The binder, an antibody Fv, covers an acidic strand, the loop that follows it and neighbouring hydrophobic patches on an inhibitor I9 domain-containing protein from Caulochytrium protostelioides. All structures here, and all gains, losses and unchanged outcomes, are computed rather than measured.

Target sequence: MSGKYIITLKDSVTDAQIEAAAKQITEQGGTITERYTSALKGFAVEMPDNGLHSLQAHEHVEDIEPEGEVSAFAKSALNK

Starting design: VH: EVQLVESGGGLVQPGGSLRLSCAASGFTVSKRGIHWVRQAPGKGLEWVASIFKKLGKIYYADSVKGRFTISADTSKNTAYLQMNSLRAEDTAVYYCARISLSYRGHYWGQGTLVTVSS VL: DIQMTQSPSSLSASVGDRVTITCRASQSIESNLAWYQQKPGKAPKLLIYSASSLQSGVPSRFSGSRSGTDFTLTISSLQPEDFATYYCQQLFNLPLTFGQGTKVEIK

Folding the sequences together gives this model.
């Protein structure tokens, strides 16, 4: 079973580096459920642990944090 | 240096309200998950709520849904926990924390005590 | 939700003893487990992340291990400053859940 995580990339990454990170996530068995490409750069993912370990040391990854399910109501309330 | 400082705890009657603050320094609060974790006197740690402000994600423990609201103000670099309809079982020290799976570590504030009593 | 079952709830040991504390997860969490030390009146302090990785500044007498859904914190030679309560925490999914805690008392 895959865990759910928020992967935050460094603010300095380019679009090409964002795409390269996305490819690495999927190559390691992850599923990208959301992309963030503007104020914050990163991904929401479902990811097996073995892929997660390599991402923890990745030069463009700033942080990895645990996540859960977000309801449609909660997303609407956060628009501010 | 990363710091989290809680404030706003105090004594309140059942049914009352209180707003806790978590002032952050050394990082941008809106770009990280900020978590509230509480500890009743003599008891263990219980997760309460989380906010990932820039990602538009908020999560609550079932025990506080509908009564507590977590928020963040980017301009003040501060997260908040608005606690309404307080009950005796909400009595606890409330910590705010930044929690990570990476080797960069965890950061916890010092805690702020909330006492709900007649 | 993922339940973390921690044991024992308390123990007494002498300085120099080997101490073992366990947590069991109600489902697979892979290696997404942290161990904390908490002293009275203080916030929890991270000891171990990723089940077995020692946090910077933590003495090498602390170690963590995983066997399936069973996780162990070991203090190889208990010191007077290790008197505290210890918690495990799963970091696999929200809601983040903690073990019930283990109070370690020095004889």
């Amino acid at each position: 079973m895959s865990g759910k995580y928020i992967i935050t990339l460094k603010d300095s990454v380019t679009d090409a580096q964002i795409e390269a990170a996305a490819k690495q996530i999927t190559e390691q068995g992850g599923t990208i459920t959301e992309r963030y490409t503007s104020a914050l750069k990163g991904f929401a993912v479902e990811m097996p642990d073995n892929g997660l370990h390599s991402l923890q040391a990745h030069e463009h990854v700033e942080d990895i944090e645990p996540e859960g399910e977000v309801s449609a109501f909660a997303k609407s309330a956060l628009n501010k | 240096e990363v710091q989290l400082v809680e404030s706003g705890g105090g004594l309140v009657q059942p049914g009352g309200s209180l707003r806790l603050s978590c002032a952050a320094s050394g990082f941008t609060v809106s770009k990280r998950g900020i978590h509230w974790v509480r500890q009743a006197p003599g008891k263990g740690l219980e997760w309460v709520a989380s906010i990932f402000k820039k990602l538009g994600k908020i999560y609550y423990a079932d025990s506080v849904k509908g009564r507590f609201t977590i928020s963040a103000d980017t301009s003040k670099n501060t997260a908040y926990l608005q606690m309404n309809s307080l009950r005796a079982e909400d009595t606890a020290v409330y910590y705010c924390a930044r929690i990570s799976l990476s080797y960069r570590g965890h950061y916890w504030g010092q805690g702020t005590l909330v006492t709900v009593s007649s | 939700d993922i339940q973390m079952t921690q044991s024992p709830s308390s123990l007494s040991a002498s300085v120099g003893d080997r101490v073992t504390i366990t947590c069991r997860a109600s489902q697979s969490i892979e290696s997404n487990l942290a161990w904390y030390q908490q002293k009275p009146g203080k916030a929890p302090k991270l000891l171990i992340y990723s089940a077995s990785s020692l946090q910077s500044g933590v003495p090498s007498r602390f170690s963590g291990s995983r066997s399936g859904t069973d996780f162990t914190l070991t203090i190889s030679s208990l010191q007077p400053e290790d008197f505290a309560t210890y918690y495990c925490q799963q970091l696999f999914n929200l809601p983040l859940t903690f073990g019930q805690g283990t109070k370690v008392e020095i004889k």

Heavy- and light-chain residues carry the prefixes H: and L: and are numbered sequentially along each chain; unprefixed residues belong to the target. Initially, the heavy-chain loops meet the strand from Glu62 to Pro66 and the patch formed by Ile6, Tyr36 and Leu40, while the light chain lies near the target's N-terminus and Asp49. Each variant is made from, and compared with, the best design so far.

The first variant is H:L55I/H:Y59N/H:S100E. H:Leu55 lies against Ile6, Tyr36 and Leu40, H:Tyr59 hydrogen-bonds to Glu67, and H:Ser100 to Asp63 and the Ile64 backbone. Predicted affinity is far lower, and no reliable complex emerges. A glutamate beside Asp63 may be repelled, but the mutations cannot be judged separately.

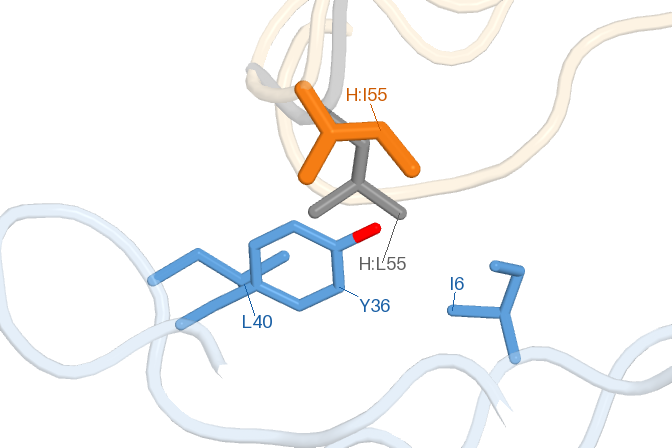
H:L55I overlaid on the earlier pose near Ile6, Tyr36 and Leu40, with the old side chain gray, the new one orange and target residues blue. The close-ups each come from a single predicted structure, whose polar contacts are dashed; the text follows the consensus of the predictions, so the two can differ.

H:Y103F removes the hydroxyl from a CDR-H3 residue with no persistent target contact. The variant is a poorer predicted binder. Phenylalanine finds no steady partner either, so the contacts leave the loss unexplained.

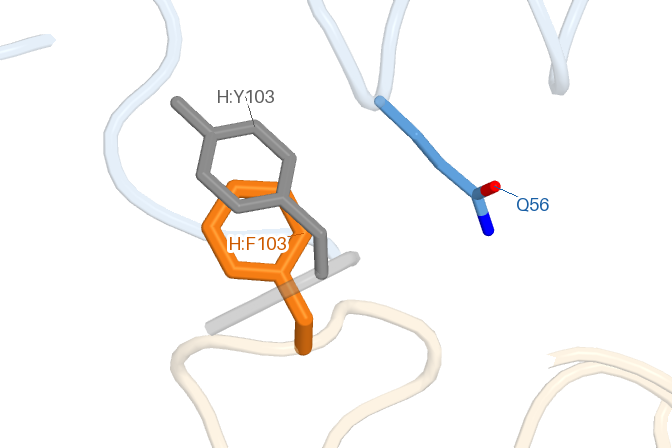
H:Y103F near Gln56.

L:N93I replaces a CDR-L3 asparagine that hydrogen-bonds to the Lys4 backbone. It is predicted to strengthen binding and is carried forward. Isoleucine rests against Gly68, while H:Arg104 reaches Glu62 and Asp63 and framework L:Arg66 pairs with Asp49. The gain may reflect this wider resettling as well as local packing.

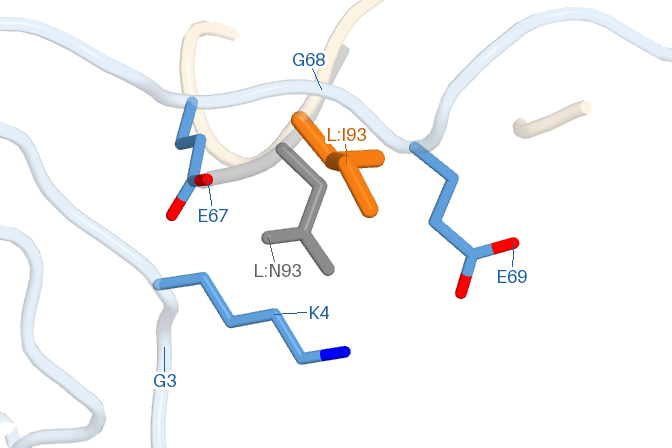
L:N93I with Gly3, Lys4 and Glu67 to Glu69.

In H:L55V/H:L101F/L:L91H, three leucines change. H:Leu55 covers its hydrophobic patch, H:Leu101 nestles among Tyr5, Ile64, Glu65 and Pro66, and L:Leu91 only grazes Pro66. The variant is predicted to bind far more weakly. Valine keeps only Tyr36, phenylalanine shifts toward Leu52 and His53, and histidine stays peripheral. Lost packing is a plausible cause, though no mutation is isolated.

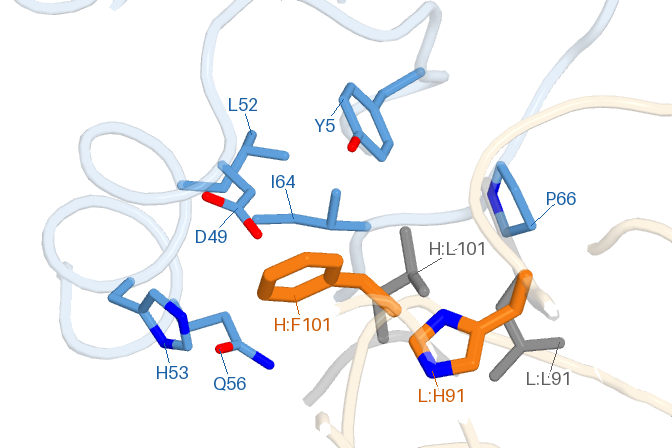
H:L101F and L:L91H with target residues including Tyr5, Leu52, Ile64 and Pro66.

L:I93L exchanges the isoleucine against Gly68 for its isomer. Predicted affinity is lower. Leucine merely brushes Glu67, suggesting that shape matters here and hydrophobicity alone is insufficient.

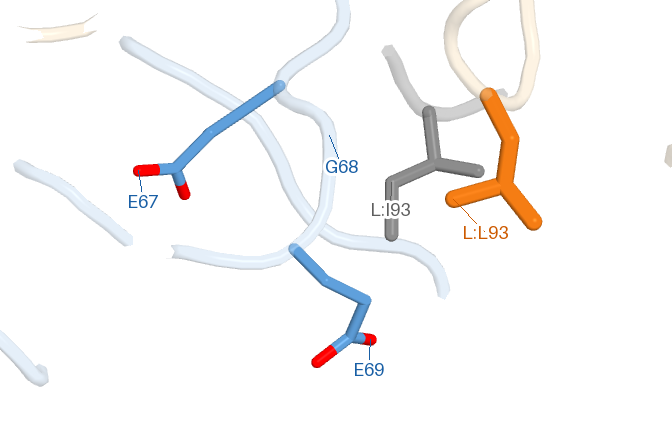
L:I93L beside Glu67, Gly68 and Glu69.

Next comes H:R32L/H:I99M/L:S50A. H:Arg32 forms salt bridges with Asp63 and Glu65, H:Ile99 sits at the fringe of Glu65 and Pro66, and L:Ser50 hydrogen-bonds to Gln56. The combination is predicted to be very harmful and yields no dependable pose. Leucine and alanine cannot supply those polar interactions, which may account for the loss.

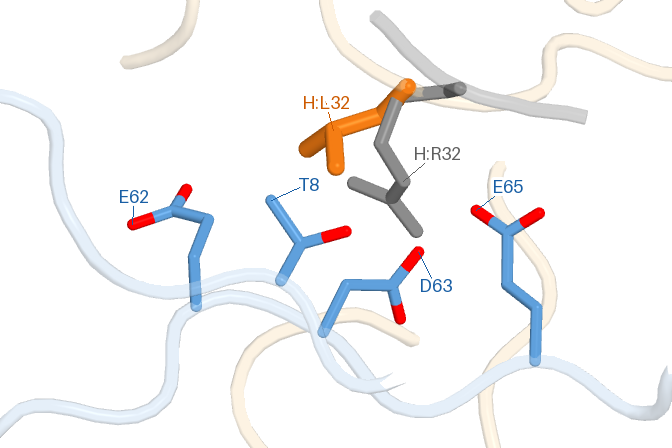
H:R32L with Thr8, Glu62, Asp63 and Glu65.

H:R32E alone reverses the charge of the arginine paired with Asp63 and Glu65. It is predicted to weaken binding severely, and the placement of the Fv is again uncertain. A carboxylate facing this acidic strand would trade attraction for repulsion, so both variants at this position point to a need for positive charge.

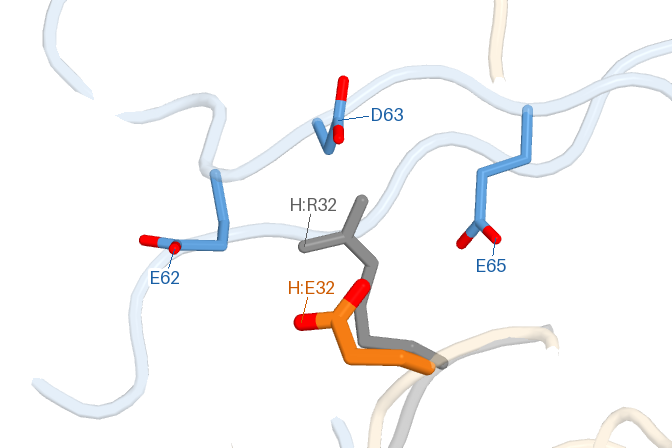
H:R32E overlaid on the earlier pose beside Glu62, Asp63 and Glu65.

L:L91W enlarges the leucine that grazes Pro66. The result is a much poorer predicted binder. Tryptophan gains no real contact, and H:Arg104 loses its hold on Gln56 and Asp63. The large ring may disturb the neighbouring CDR-H3.

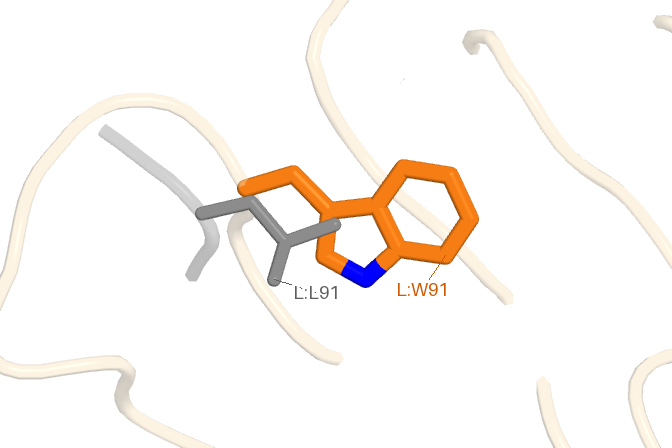
L:L91W, with no target residue close enough to be drawn.

H:Y59F alters a tyrosine that now lies along Gly68, Glu69 and Val70 and hydrogen-bonds to the Gly68 backbone. The variant is predicted to bind more weakly. The ring keeps its packing but loses the hydrogen bond, so the hydroxyl probably helps to secure this loop.

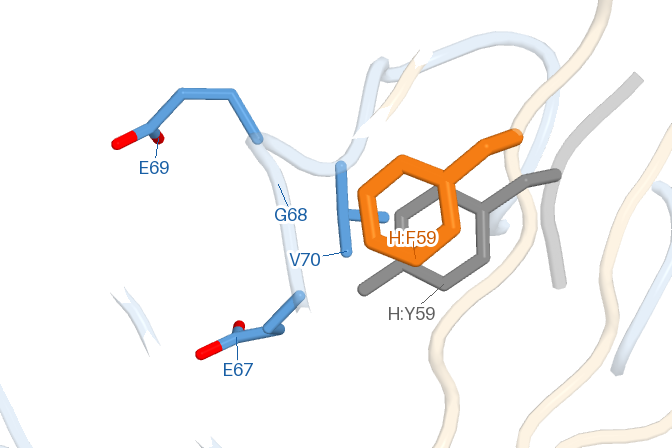
H:Y59F along Glu67 to Val70.

H:R104T shortens an arginine that rests on Glu62 and Asp63 and hydrogen-bonds to the backbone of Gln56, Val61 and Glu62. Predicted affinity is much lower. Threonine hardly reaches Glu62. Arginine's length and guanidinium group seem well suited to backbone carbonyls on an acidic surface.

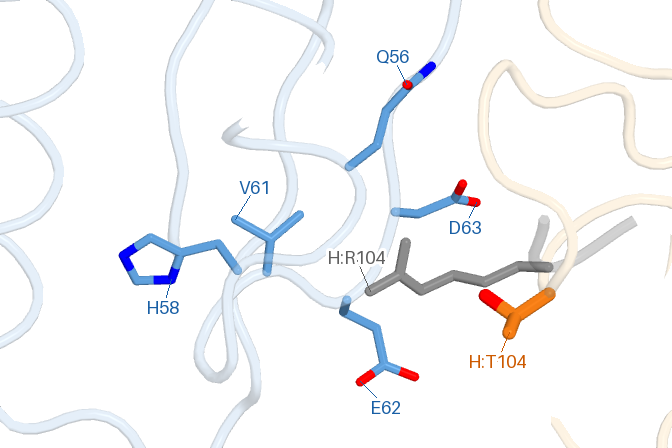
H:R104T with Gln56, His58 and Val61 to Asp63.

L:L91K puts a charge in place of the leucine at the edge of Pro66. This is predicted to be harmful. Lysine finds no acidic partner on the target, and H:Leu101 loses its packing on Glu65 and Pro66. As with tryptophan, the effect looks indirect, hinting that leucine supports CDR-H3.

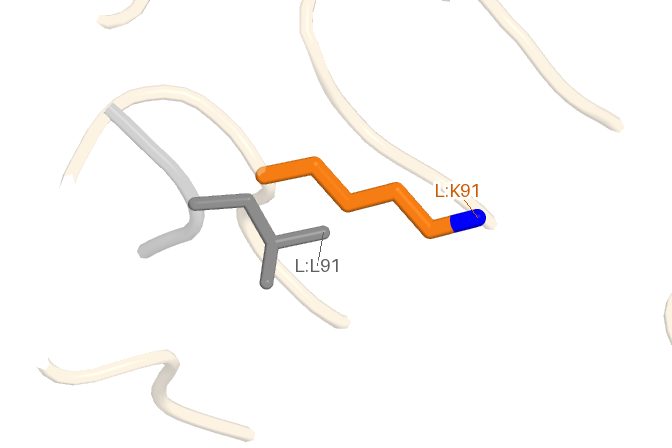
L:L91K, with no target residue within drawing range.

H:G33F adds an aromatic side chain to a CDR-H1 glycine whose backbone hydrogen-bonds to Glu65. It is predicted to strengthen binding greatly and gives the best design so far. The backbone bond survives, the ring lies against Ile6 and Glu65, and H:Phe52 now meets Ile6 and Leu40. Phenylalanine probably fills a gap beside the hydrophobic patch.

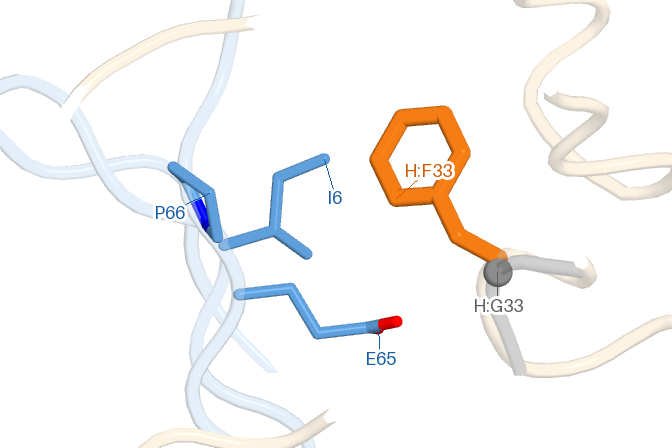
H:G33F with Ile6, Glu65 and Pro66.

L:S31L replaces a CDR-L1 serine that hydrogen-bonds to Asp49 through both side chain and backbone. Predicted affinity is about the same, and the mutation is not kept. Leucine scarcely meets Asp49 and the L:Arg66 salt bridge also disappears, suggesting that these polar contacts contribute little.

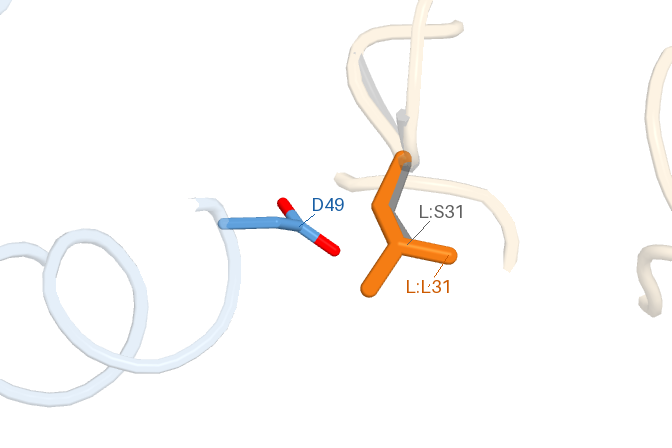
L:S31L beside Asp49.

L:S31P removes both the hydroxyl and the backbone NH from the same partner of Asp49. It is predicted to be harmless, without benefit, and serine stays. Proline makes only glancing contact, again consistent with a tolerant position.

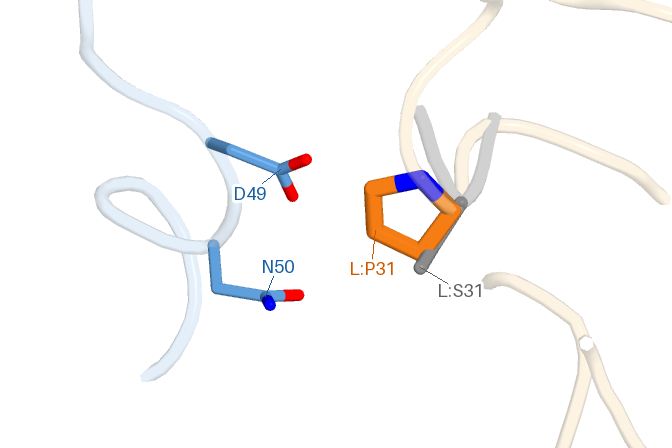
L:S31P near Asp49 and Asn50.

H:S102K/H:R104L/L:L94S spans both CDR3 loops. H:Ser102 hydrogen-bonds to the Glu62 backbone and touches Ile64, H:Arg104 forms a salt bridge with Glu62, and L:Leu94 lies on Glu67 and Gly68 with a backbone bond to Glu67. This variant is predicted to bind more weakly. Lysine reaches Val61 and Asp63, but the new leucine has no steady contact and the new serine keeps only Gly68. Losing the arginine is a likely contributor, given H:R104T.

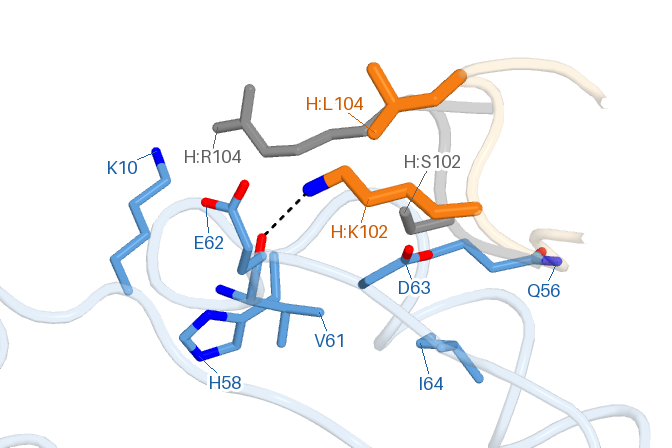
H:S102K and H:R104L with target residues including Lys10 and Val61 to Ile64.

L:E30L/L:N32D/L:I93N changes the light chain only. L:Glu30 touches Met1 and sits close to the like-charged Asp49, L:Asn32 hydrogen-bonds to Tyr5, and L:Ile93 now only skims Pro66 to Gly68. The variant is a better predicted binder and is carried forward. Leucine covers Met1, Ser2 and Asp49, aspartate keeps the Tyr5 bond, and the restored asparagine makes little contact. Relief of repulsion at Asp49 is a reasonable explanation, although credit belongs to the set.

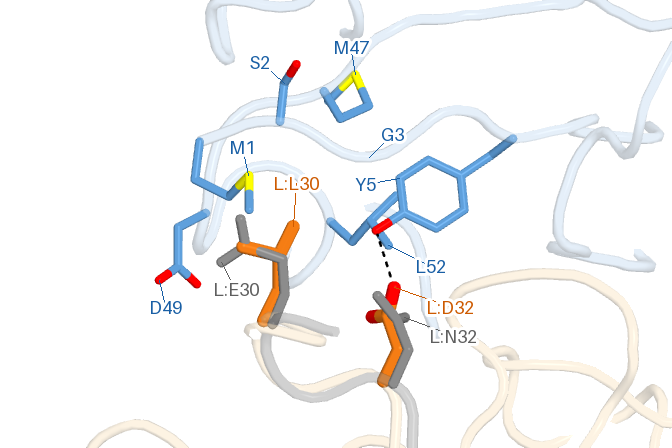
L:E30L and L:N32D with target residues including Met1, Ser2, Tyr5 and Asp49.

H:G105R places an arginine where glycine lies just within reach of Glu62 and Asp63. Predicted affinity is essentially unchanged, and glycine is retained. The new side chain forms a salt bridge with Glu62 but approaches the like-charged Lys10, while H:Arg104 loses contacts with Val61 and Glu62. One arginine apparently just takes over from the other.

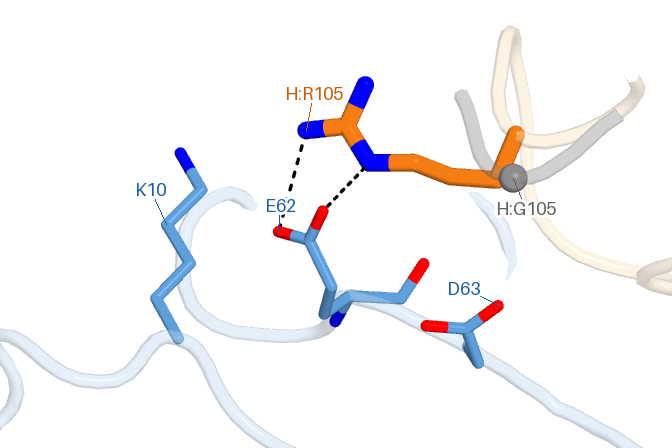
H:G105R with Lys10, Glu62 and Asp63.

The best design overall carries H:G33F/L:E30L/L:N32D, with position 93 of the light chain back at asparagine. Its interface is modelled with confidence, and it is predicted to bind far more tightly than the starting design.

Final design: VH: EVQLVESGGGLVQPGGSLRLSCAASGFTVSKRFIHWVRQAPGKGLEWVASIFKKLGKIYYADSVKGRFTISADTSKNTAYLQMNSLRAEDTAVYYCARISLSYRGHYWGQGTLVTVSS VL: DIQMTQSPSSLSASVGDRVTITCRASQSILSDLAWYQQKPGKAPKLLIYSASSLQSGVPSRFSGSRSGTDFTLTISSLQPEDFATYYCQQLFNLPLTFGQGTKVEIK

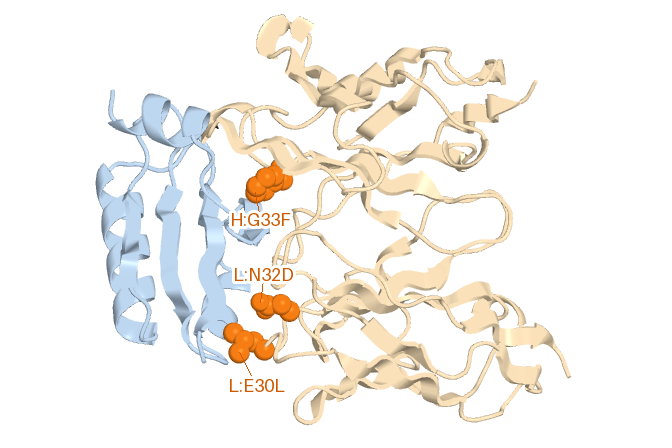
The final complex, with the target pale blue, the binder pale orange and side chains that differ from the start as orange spheres.

Against this target, the predictions favor positive charge along the acidic strand, flanked by well-fitted hydrophobic groups. H:Arg32 and H:Arg98 pair with its carboxylates, and H:Arg104 reaches Glu62 and nearby backbone. They favor phenylalanine at H:33 over Glu65, the largest single gain, and tyrosine at H:59, whose hydroxyl reaches the Gly68 loop. H:Phe52 and H:Leu55 cover Ile6 and Leu40, and H:Leu101 joins Tyr5 and Ile64, although none is tested alone. In the light chain, leucine at L:30 and aspartate at L:32 are favored as part of a set, L:31 is permissive, and the value of isoleucine at L:93 may depend on its surroundings.

The predictions argue against an acidic residue at H:32, shortening H:Arg104, removing the hydroxyl of H:Tyr59 or H:Tyr103, and placing bulk or charge at L:91. An additional arginine that merely competes for Glu62 brings no predicted gain.